# Fitting a two-helix minibinder to the helical face of SdaR

A protein surface made largely of oily and aromatic side chains poses a problem of shape. Burying such groups away from water is favorable, but a binder must cover them without crowding them or leaving gaps, and it must also accommodate the polar groups among them. The surface here is a mostly helical face of SdaR, the sugar diacid utilization regulator of Enterobacterales, and the binder is a 64-residue miniprotein that meets it with two helices.

Target sequence: MIEVGSKVQPQRQIYYFREMAMLCLFRVLEDSYMVNFFINNVRQLLEHDSGEVLLDTLSSFIANNAEPGKTSLLLGIHRNTLTYRLQQIKKHIQLDPMVFTDLTQLAVSVHCYRRLNPRQSEWIDSLS

Starting binder: MSEEEKLERLEKAFEEFAKRLRKLVKEANKRAKSPEDPKIFQEYFKKMLEAFREYEKEVEEIVS

Co-folded model of the target and the binder:
Amino acid sequence: MIEVGSKVQPQRQIYYFREMAMLCLFRVLEDSYMVNFFINNVRQLLEHDSGEVLLDTLSSFIANNAEPGKTSLLLGIHRNTLTYRLQQIKKHIQLDPMVFTDLTQLAVSVHCYRRLNPRQSEWIDSLS
Amino acid sequence: MSEEEKLERLEKAFEEFAKRLRKLVKEANKRAKSPEDPKIFQEYFKKMLEAFREYEKEVEEIVS
Repeated sequence: MIEVGSKVQPQRQIYYFREMAMLCLFRVLEDSYMVNFFINNVRQLLEHDSGEVLLDTLSSFIANNAEPGKTSLLLGIHRNTLTYRLQQIKKHIQLDPMVFTDLTQLAVSVHCYRRLNPRQSEWIDSLS
Repeated sequence: MSEEEKLERLEKAFEEFAKRLRKLVKEANKRAKSPEDPKIFQEYFKKMLEAFREYEKEVEEIVS
């Protein structure tokens, strides 16, 4: 089809090929020994007494573009509580969510963990 | 450049990016002293992010 006068927005093309590249990155990591390194970050976090709360907080922080105000609002907590939880994550697994490269590693870690442990329950297999 | 030629170049750029990622993972596995060598895997993850940023620049150049 010839689209004379119609325009493909460059940002939509860039977004699409960026998304494909992100999926490729996740897939390559999932099919390698490196996936265990990323999954282990989440397993270490979950060893904390409040680990599931910290994981949920981290996931929300990532989903809200690392914006503390938006994240604390959506979680229904004070900014100070969010800051405290992010510091607990940093202390426990030595990756700082406020540092870009560490947060990127955490995002990959959460992605890999959730794909391999979706709403996990030994009971899930008995339902199918 | 036609939209078809742009798409072909974009697909080729993606294929080369994917090959580079697989190569980096293979190199990391060869250099790692254990299946969970955090220093080697962090080094290669940084290289994968650099490859991703270079790919994004190439996409922008082709699209623009």

All structures and binding effects described here come from computation, not from measurement. Each candidate is made from the baseline, meaning the best design so far, and is compared with it. Target residues are always marked as belonging to the target or to SdaR, and unmarked residues are the binder's.

## The middle of the interface and its ends

The first candidate has tyrosine in place of Met48, and there is reason to expect much weaker binding. Met48, on helix 2, lies against the target's Leu25, Leu29 and Met34. With tyrosine, the binder cannot be placed reliably, so there are no new contacts to inspect. A flexible, nonpolar chain may fit this patch better than a rigid ring with a polar tip. The starting design remains the baseline.

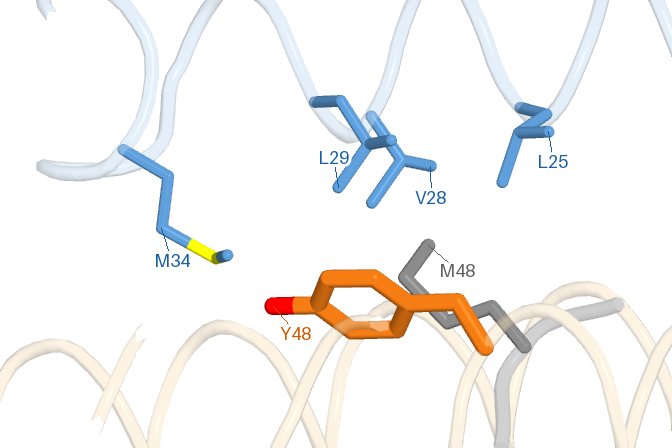
Tyrosine (orange) in place of Met48 (gray), with the target's Leu25, Val28, Leu29 and Met34 in blue. In every panel, a dashed line is a polar contact in that particular model; only those that persist from model to model count as bonds in the text.

When tyrosine in place of Val25 is modeled together with alanine in place of Phe41, the complex is strongly destabilized. In the baseline, Val25 on helix 1 touches the target's Val28, while Phe41 on helix 2 covers the target's Tyr33, Met34 and Phe37. No dependable bound structure emerges for the candidate. Crowding at one position or a hollow at the other could be responsible, and neither substitution is kept.

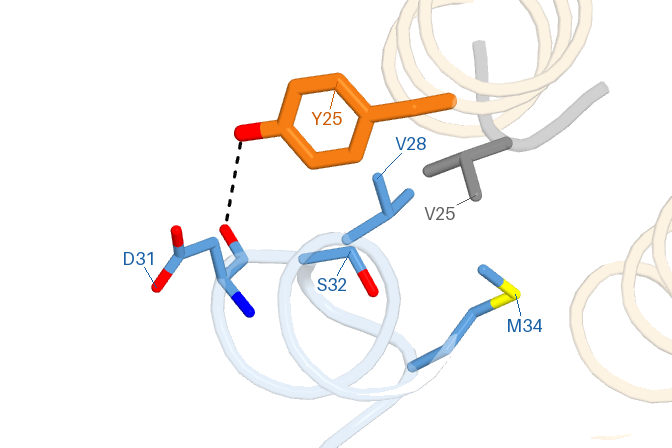
Tyrosine in place of Val25, with the target's Val28, Asp31, Ser32 and Met34.

Glutamate in place of Asn29 with alanine in place of Val63, compared with the baseline, is predicted to enhance affinity greatly. Near the end of helix 1, Asn29 rests on the target's Tyr33, and glutamate keeps that contact while adding a hydrogen bond to the same residue's backbone. At the end of helix 2, Val63 touches SdaR's Pro10, Gln13 and Ile14, of which alanine retains only Ile14.

Elsewhere, Leu10 gains the target's Gln13 and Met48 loses the target's Met34. The new hydrogen bond is a plausible source of the improvement, since a carboxylate is a good acceptor, but the effects of the two substitutions cannot be separated. Both are carried forward in the new baseline.

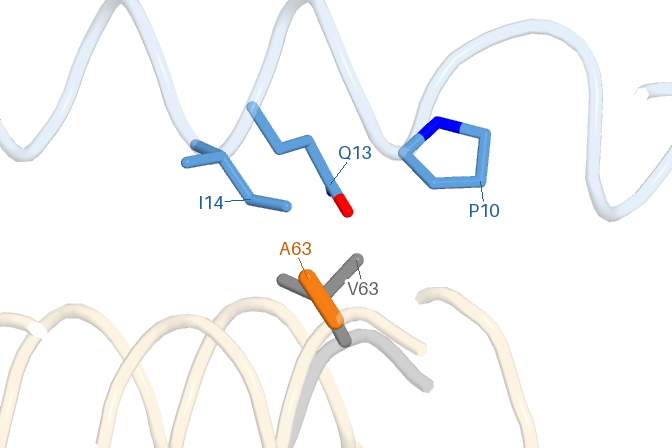
Alanine in place of Val63, with the target's Pro10, Gln13 and Ile14.

## Around the target's Tyr33 and Phe17

There is reason to expect that leucine in place of Phe41 makes binding neither stronger nor weaker. Leucine gives up the target's Tyr33 but still meets its Met34 and Phe37, and Met48 regains the target's Met34. A medium-sized hydrophobic side chain therefore seems sufficient here. With no clear gain, the baseline keeps Phe41.

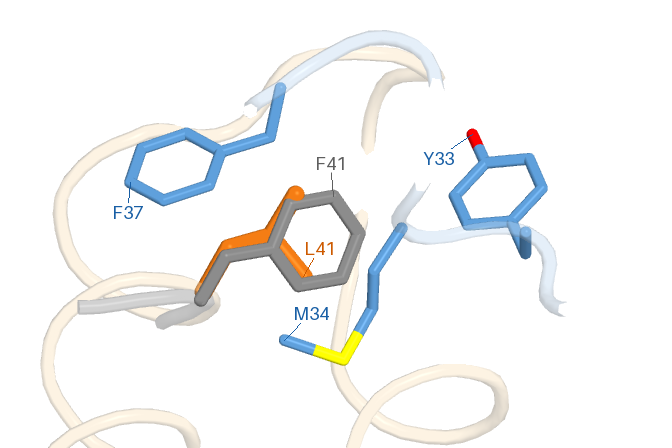
Leucine in place of Phe41, with the target's Tyr33, Met34 and Phe37.

When methionine in place of Tyr55 is modeled, the complex is destabilized. Tyr55, on helix 2, lies against SdaR's Phe17 and Ala21 and forms a hydrogen bond to the backbone of the former. Methionine keeps only the contact with the target's Ala21, and Leu7 and Glu11 also lose the target's Phe17. Tyrosine stays, and its advantage probably comes from combining a broad ring with a hydroxyl group.

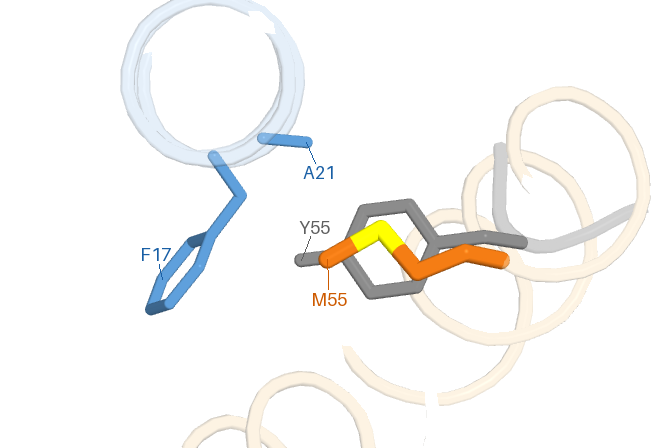
Methionine in place of Tyr55, with the target's Phe17 and Ala21.

Tyrosine in place of Glu29 is predicted to reduce affinity sharply relative to the baseline. The contacts do not explain this well. Tyrosine still touches the target's Tyr33, still bonds to its backbone and even adds the target's Ser32, although the distant Leu49 loses the target's Thr101. A hydrogen bond alone evidently does not make two side chains equivalent, and Glu29 is retained.

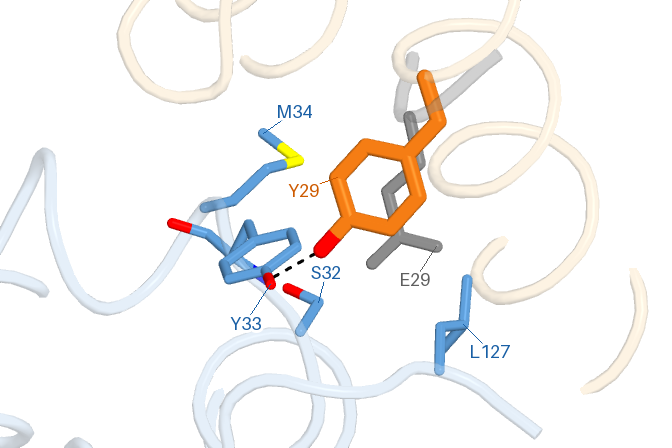
Tyrosine in place of Glu29, with the target's Ser32, Tyr33, Met34 and Leu127.

## The hydrophobic center and its flanks

With leucine in place of Glu29 and arginine in place of Met48, there is reason to expect far weaker binding. The candidate has no trustworthy placement on the target, so any explanation rests on the old contacts. Leucine's side chain cannot make glutamate's hydrogen bond to SdaR's Tyr33, and arginine would bring a charge to where methionine meets SdaR's Leu25 and Leu29. Either could be costly, and both are dropped.

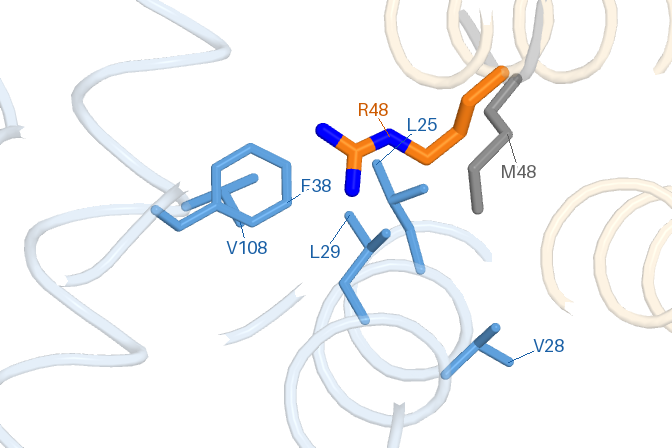
Arginine in place of Met48, laid onto the earlier design's pose, with the target's Leu25, Val28, Leu29, Phe38 and Val108.

Modeling methionine in place of Phe45 gives a much less stable complex. From helix 2, Phe45 bridges two stretches of the target, touching its Leu29 and Phe38 as well as its Thr104, Gln105 and Val108. Methionine reaches only the target's Phe38 and Gln105, and neighboring Met48 loses the target's Leu25. A slender chain apparently cannot fill this space as a ring does, so the baseline is unchanged.

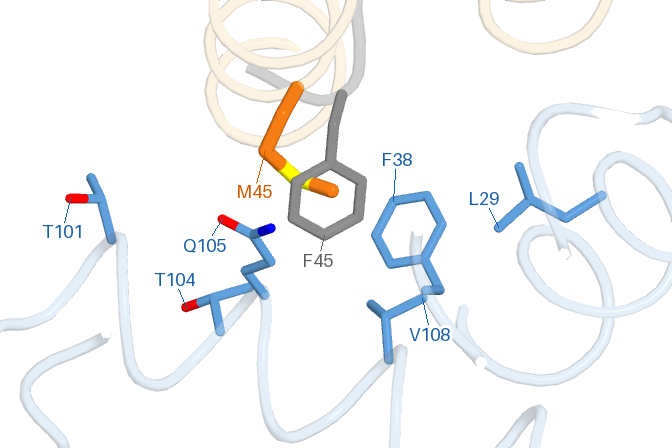
Methionine in place of Phe45, with the target's Leu29, Phe38, Thr101, Thr104, Gln105 and Val108.

Isoleucine in place of Leu10, compared with the baseline, is predicted to preserve affinity. Early in helix 1, leucine touches SdaR's Gln13 and Phe17, and its isomer keeps only the latter. Phe14 also loses the target's Phe17. These particular contacts seem to contribute little, and the substitution is not adopted.

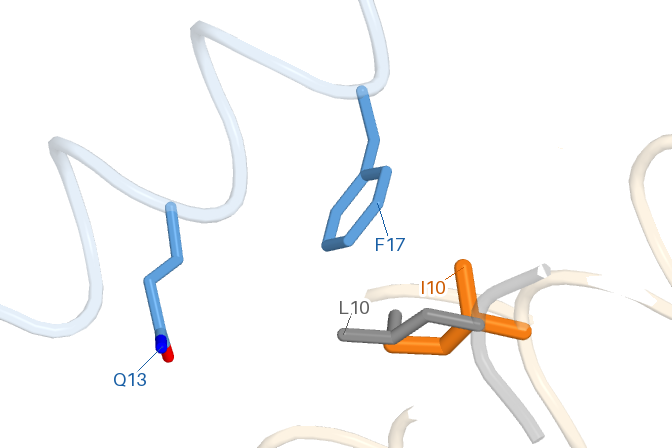
Isoleucine in place of Leu10, with the target's Gln13 and Phe17.

Tryptophan in place of Leu21 together with valine in place of Phe52 can be expected to make binding much weaker. In the baseline, Leu21 on helix 1 sits against the target's Cys24, Leu25 and Val28, and Phe52 on helix 2 against its Ala21 and Met22. The prediction yields no convincing arrangement for the candidate. Bulk added on one helix does not appear to make up for bulk removed from the other, and the pair is set aside.

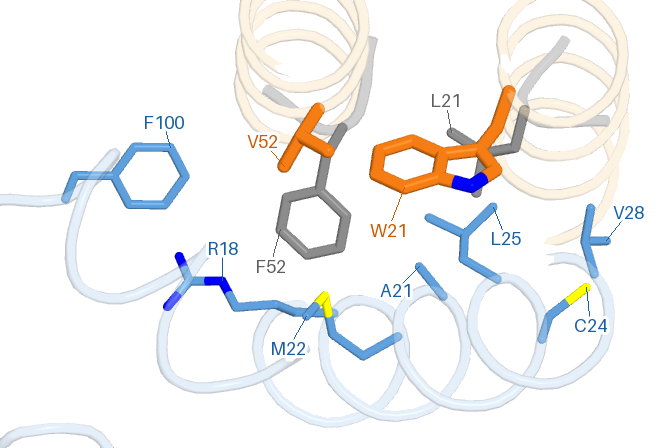
Tryptophan in place of Leu21 and valine in place of Phe52, with the target's Ala21, Met22, Cys24, Leu25 and Val28.

When histidine in place of Leu21 and methionine in place of Gln42 are modeled, the complex is greatly destabilized. Histidine keeps SdaR's Leu25 and Val28 but loses its Cys24. Gln42, on helix 2, rests on the target's Phe37, whereas methionine only grazes the target's Gln105. Glu29 also trades its bond to the backbone of the target's Tyr33 for one to the target's Ser32. A polar ring on a nonpolar patch is one possible cause among several, and the baseline stands.

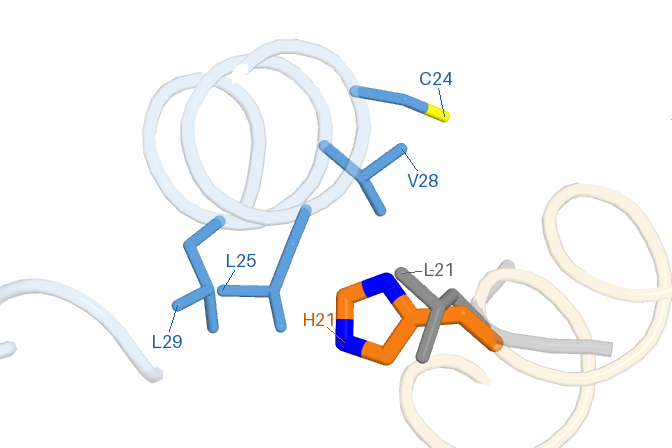
Histidine in place of Leu21, with the target's Cys24, Leu25, Val28 and Leu29.

## Side chains toward the rim

Methionine in place of both Phe14 and Phe41 is predicted to leave affinity about where the baseline has it. On helix 1, Met14 keeps the target's Met20, Ala21 and Cys24 but not its Phe17. Met41 keeps the target's Met34 and Phe37 but not its Tyr33, just as leucine does. Nonpolar coverage seems to matter more than aromatic character at these positions. Neither substitution is carried forward.

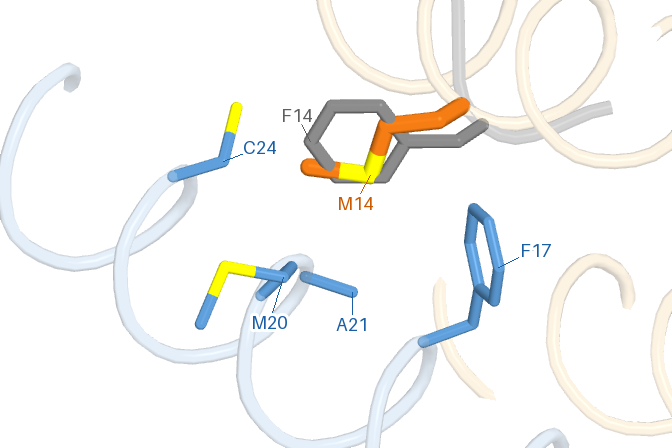
Methionine in place of Phe14, with the target's Phe17, Met20, Ala21 and Cys24.

There is reason to expect that tryptophan in place of both Leu7 and Phe41 makes binding far weaker. Near the start of helix 1, Trp7 keeps leucine's contact with SdaR's Phe17 and adds its Tyr16. Trp41 touches the same target residues as phenylalanine, namely Tyr33, Met34 and Phe37. The contacts offer no explanation, though the larger rings may fit with strain. The baseline keeps its own residues.

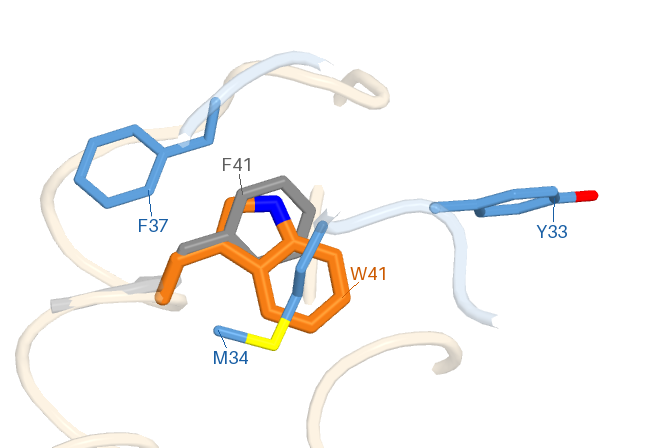
Tryptophan in place of Phe41, with the target's Tyr33, Met34 and Phe37.

## The patches at the target's Cys24 and Ile14

With phenylalanine modeled in place of both Leu21 and Ala63, the complex is strongly destabilized. Phe21 keeps the target's Leu25 and Val28 but exchanges its Cys24 for its Leu29. Phe63 extends beyond the target's Ile14 to its Pro10 and Gln13. Meanwhile Leu7 and Glu11 lose SdaR's Phe17, and Leu10 loses SdaR's Gln13, which suggests that the added bulk shifts the start of helix 1. The candidate is discarded.

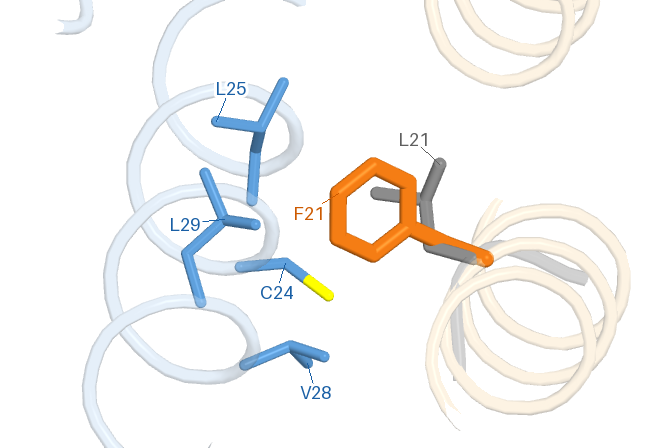
Phenylalanine in place of Leu21, with the target's Cys24, Leu25, Val28 and Leu29.

Tryptophan in place of Ala63, compared with the baseline, is predicted to preserve affinity. It adds the target's Gln13 to alanine's contact with the target's Ile14, while Leu7, Leu10 and Phe14 give up some packing. Ala63 stays, but this end of helix 2 apparently accepts very different sizes. That hints, without proving it, that positions 21 and 29 matter more in the earlier pairs involving position 63.

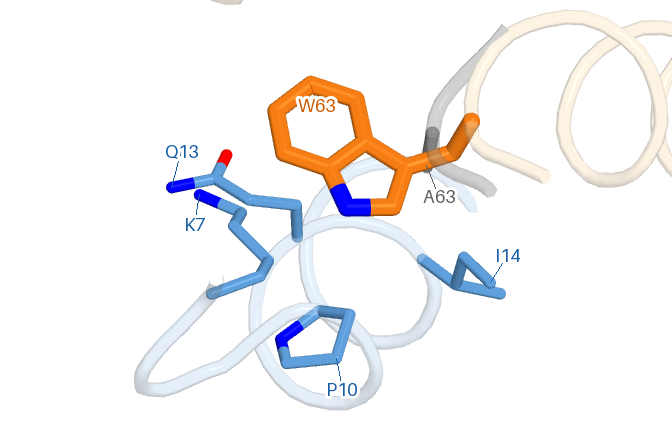
Tryptophan in place of Ala63, with the target's Lys7, Pro10, Gln13 and Ile14.

Isoleucine in place of Lys6 with valine in place of Leu21 is expected to make binding neither stronger nor weaker. Position 6, early in helix 1, only brushes the target's Gln13 with either side chain. Valine loses SdaR's Cys24 but holds its Leu25 and Val28, while Arg22 gains the target's Val28 and Met48 the target's Met34. A smaller aliphatic residue thus looks acceptable at position 21, though the baseline does not change.

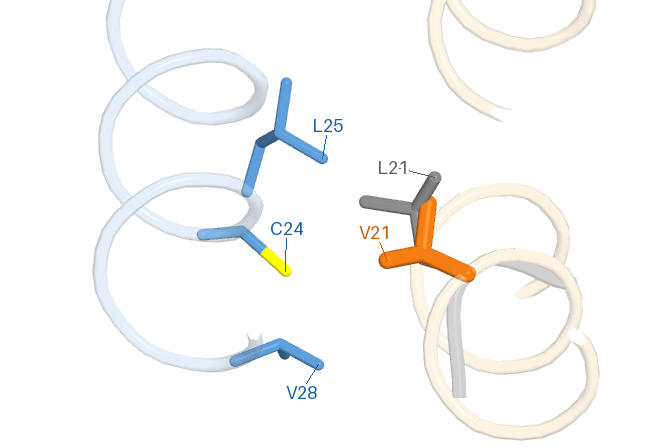
Valine in place of Leu21, with the target's Cys24, Leu25 and Val28.

When tryptophan in place of Leu21 is modeled alone, the complex is destabilized. The ring touches the target's Cys24 and Leu25 but loses its Val28. The disturbance also spreads, with Phe14, Phe45 and Met48 losing SdaR's Ala21, Leu29 and Leu25, respectively. Leu21 is kept, and the likely lesson, consistent with valine, histidine and phenylalanine, is that this patch suits a compact aliphatic side chain better than a ring.

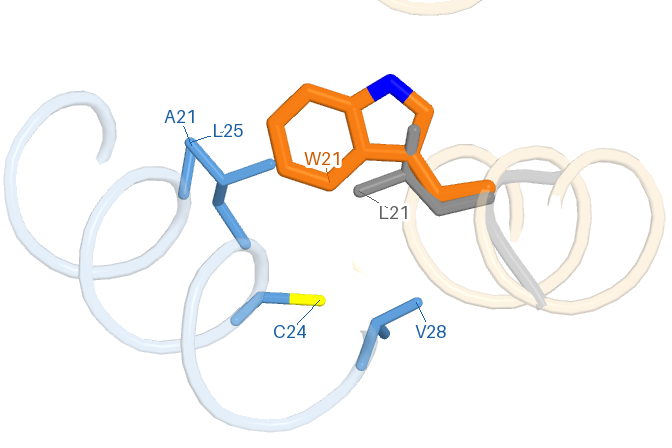
Tryptophan in place of Leu21, with the target's Ala21, Cys24, Leu25 and Val28.

## Between the target's Phe38 and Gln105

There is reason to expect that valine in place of Phe45 makes binding weaker. Valine touches the target's Phe37 and Phe38 but no longer reaches its Leu29, Thr104, Gln105 or Val108, and Glu29 loses its hydrogen bond to the target backbone. The penalty is smaller than with the longer methionine, so length alone cannot be the rule. What both lack is a broad aromatic face. Valine is not retained.

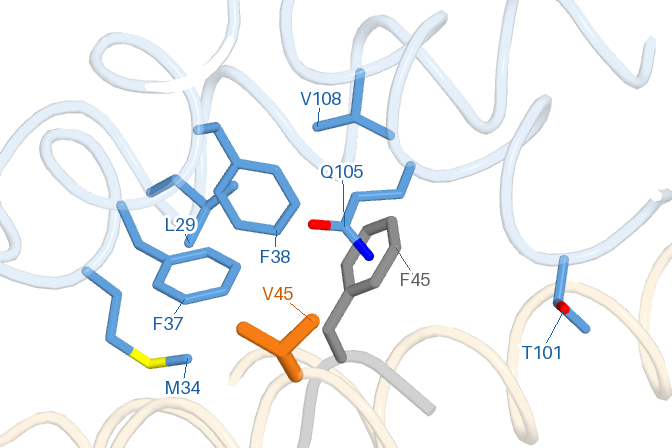
Valine in place of Phe45, with the target's Leu29, Phe37, Phe38, Gln105 and Val108.

Tryptophan in place of Phe45, compared with the baseline, is predicted to enhance affinity. Like phenylalanine, it spans SdaR's Leu29, Phe38, Thr104 and Gln105, although it gives up SdaR's Val108. The binder's Phe17, Ala32 and Phe41 gain the target's Cys24, Tyr33 and Phe38, respectively, while Phe14, Phe41 and Met48 lose the target's Ala21, Tyr33 and Leu25. The wider ring may bury more of this surface while preserving the bridge across it. This candidate becomes the baseline.

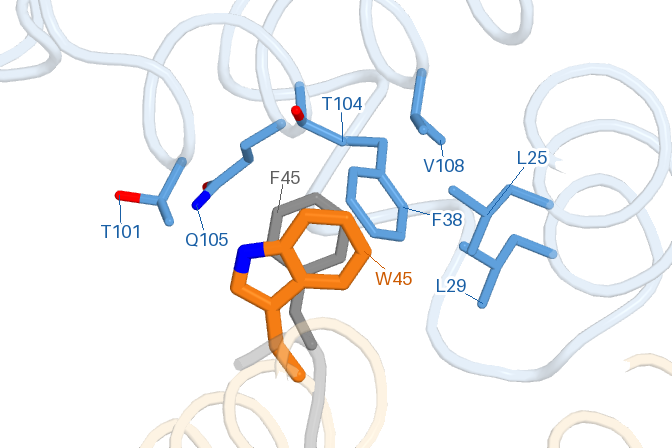
Tryptophan in place of Phe45, with the target's Leu29, Phe38, Thr104, Gln105 and Val108.

## The whole interface

The best design overall has glutamate in place of Asn29, tryptophan in place of Phe45 and alanine in place of Val63. It is predicted to bind far better than the starting design, and its interface is modeled with confidence.

Final binder: MSEEEKLERLEKAFEEFAKRLRKLVKEAEKRAKSPEDPKIFQEYWKKMLEAFREYEKEVEEIAS

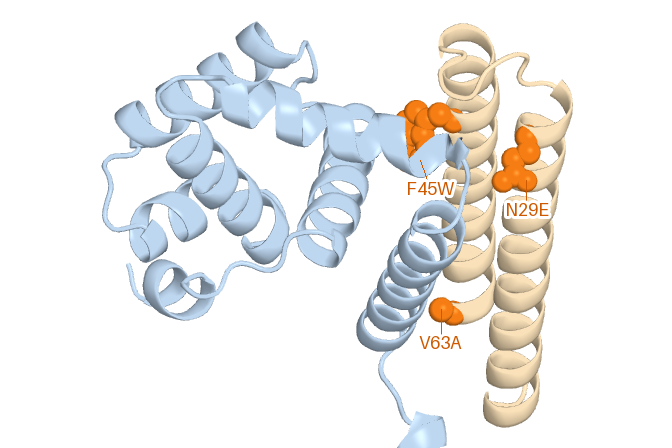
The final complex, with the target in pale blue, the binder in pale orange and the side chains that differ from the start as orange spheres.

The predictions favor a binder that matches SdaR's hydrophobic center in shape as well as in chemistry. Position 45 does best with a broad aromatic ring, tryptophan ahead of phenylalanine, joining the target's Leu29 and Phe38 to its Thr104 and Gln105. Position 21 suits a compact aliphatic residue, and position 48 prefers methionine to tyrosine. Phe52 also lies in this center, although its contribution is never isolated. On either side, the predictions favor glutamate at 29 and tyrosine at 55, which combine packing with hydrogen bonds to the backbone of the target's Tyr33 and Phe17.

There is more freedom at positions 10, 14 and 41, which accept other medium-sized hydrophobic residues, and at 63, which accepts both alanine and tryptophan. The predictions argue against removing the ring at 45, putting methionine at 55, or placing tryptophan at 21 or tyrosine at 29 or 48. Other rings at 21, a charge at 48 and extremes of size at 41 also deserve caution, though that evidence comes only from paired substitutions.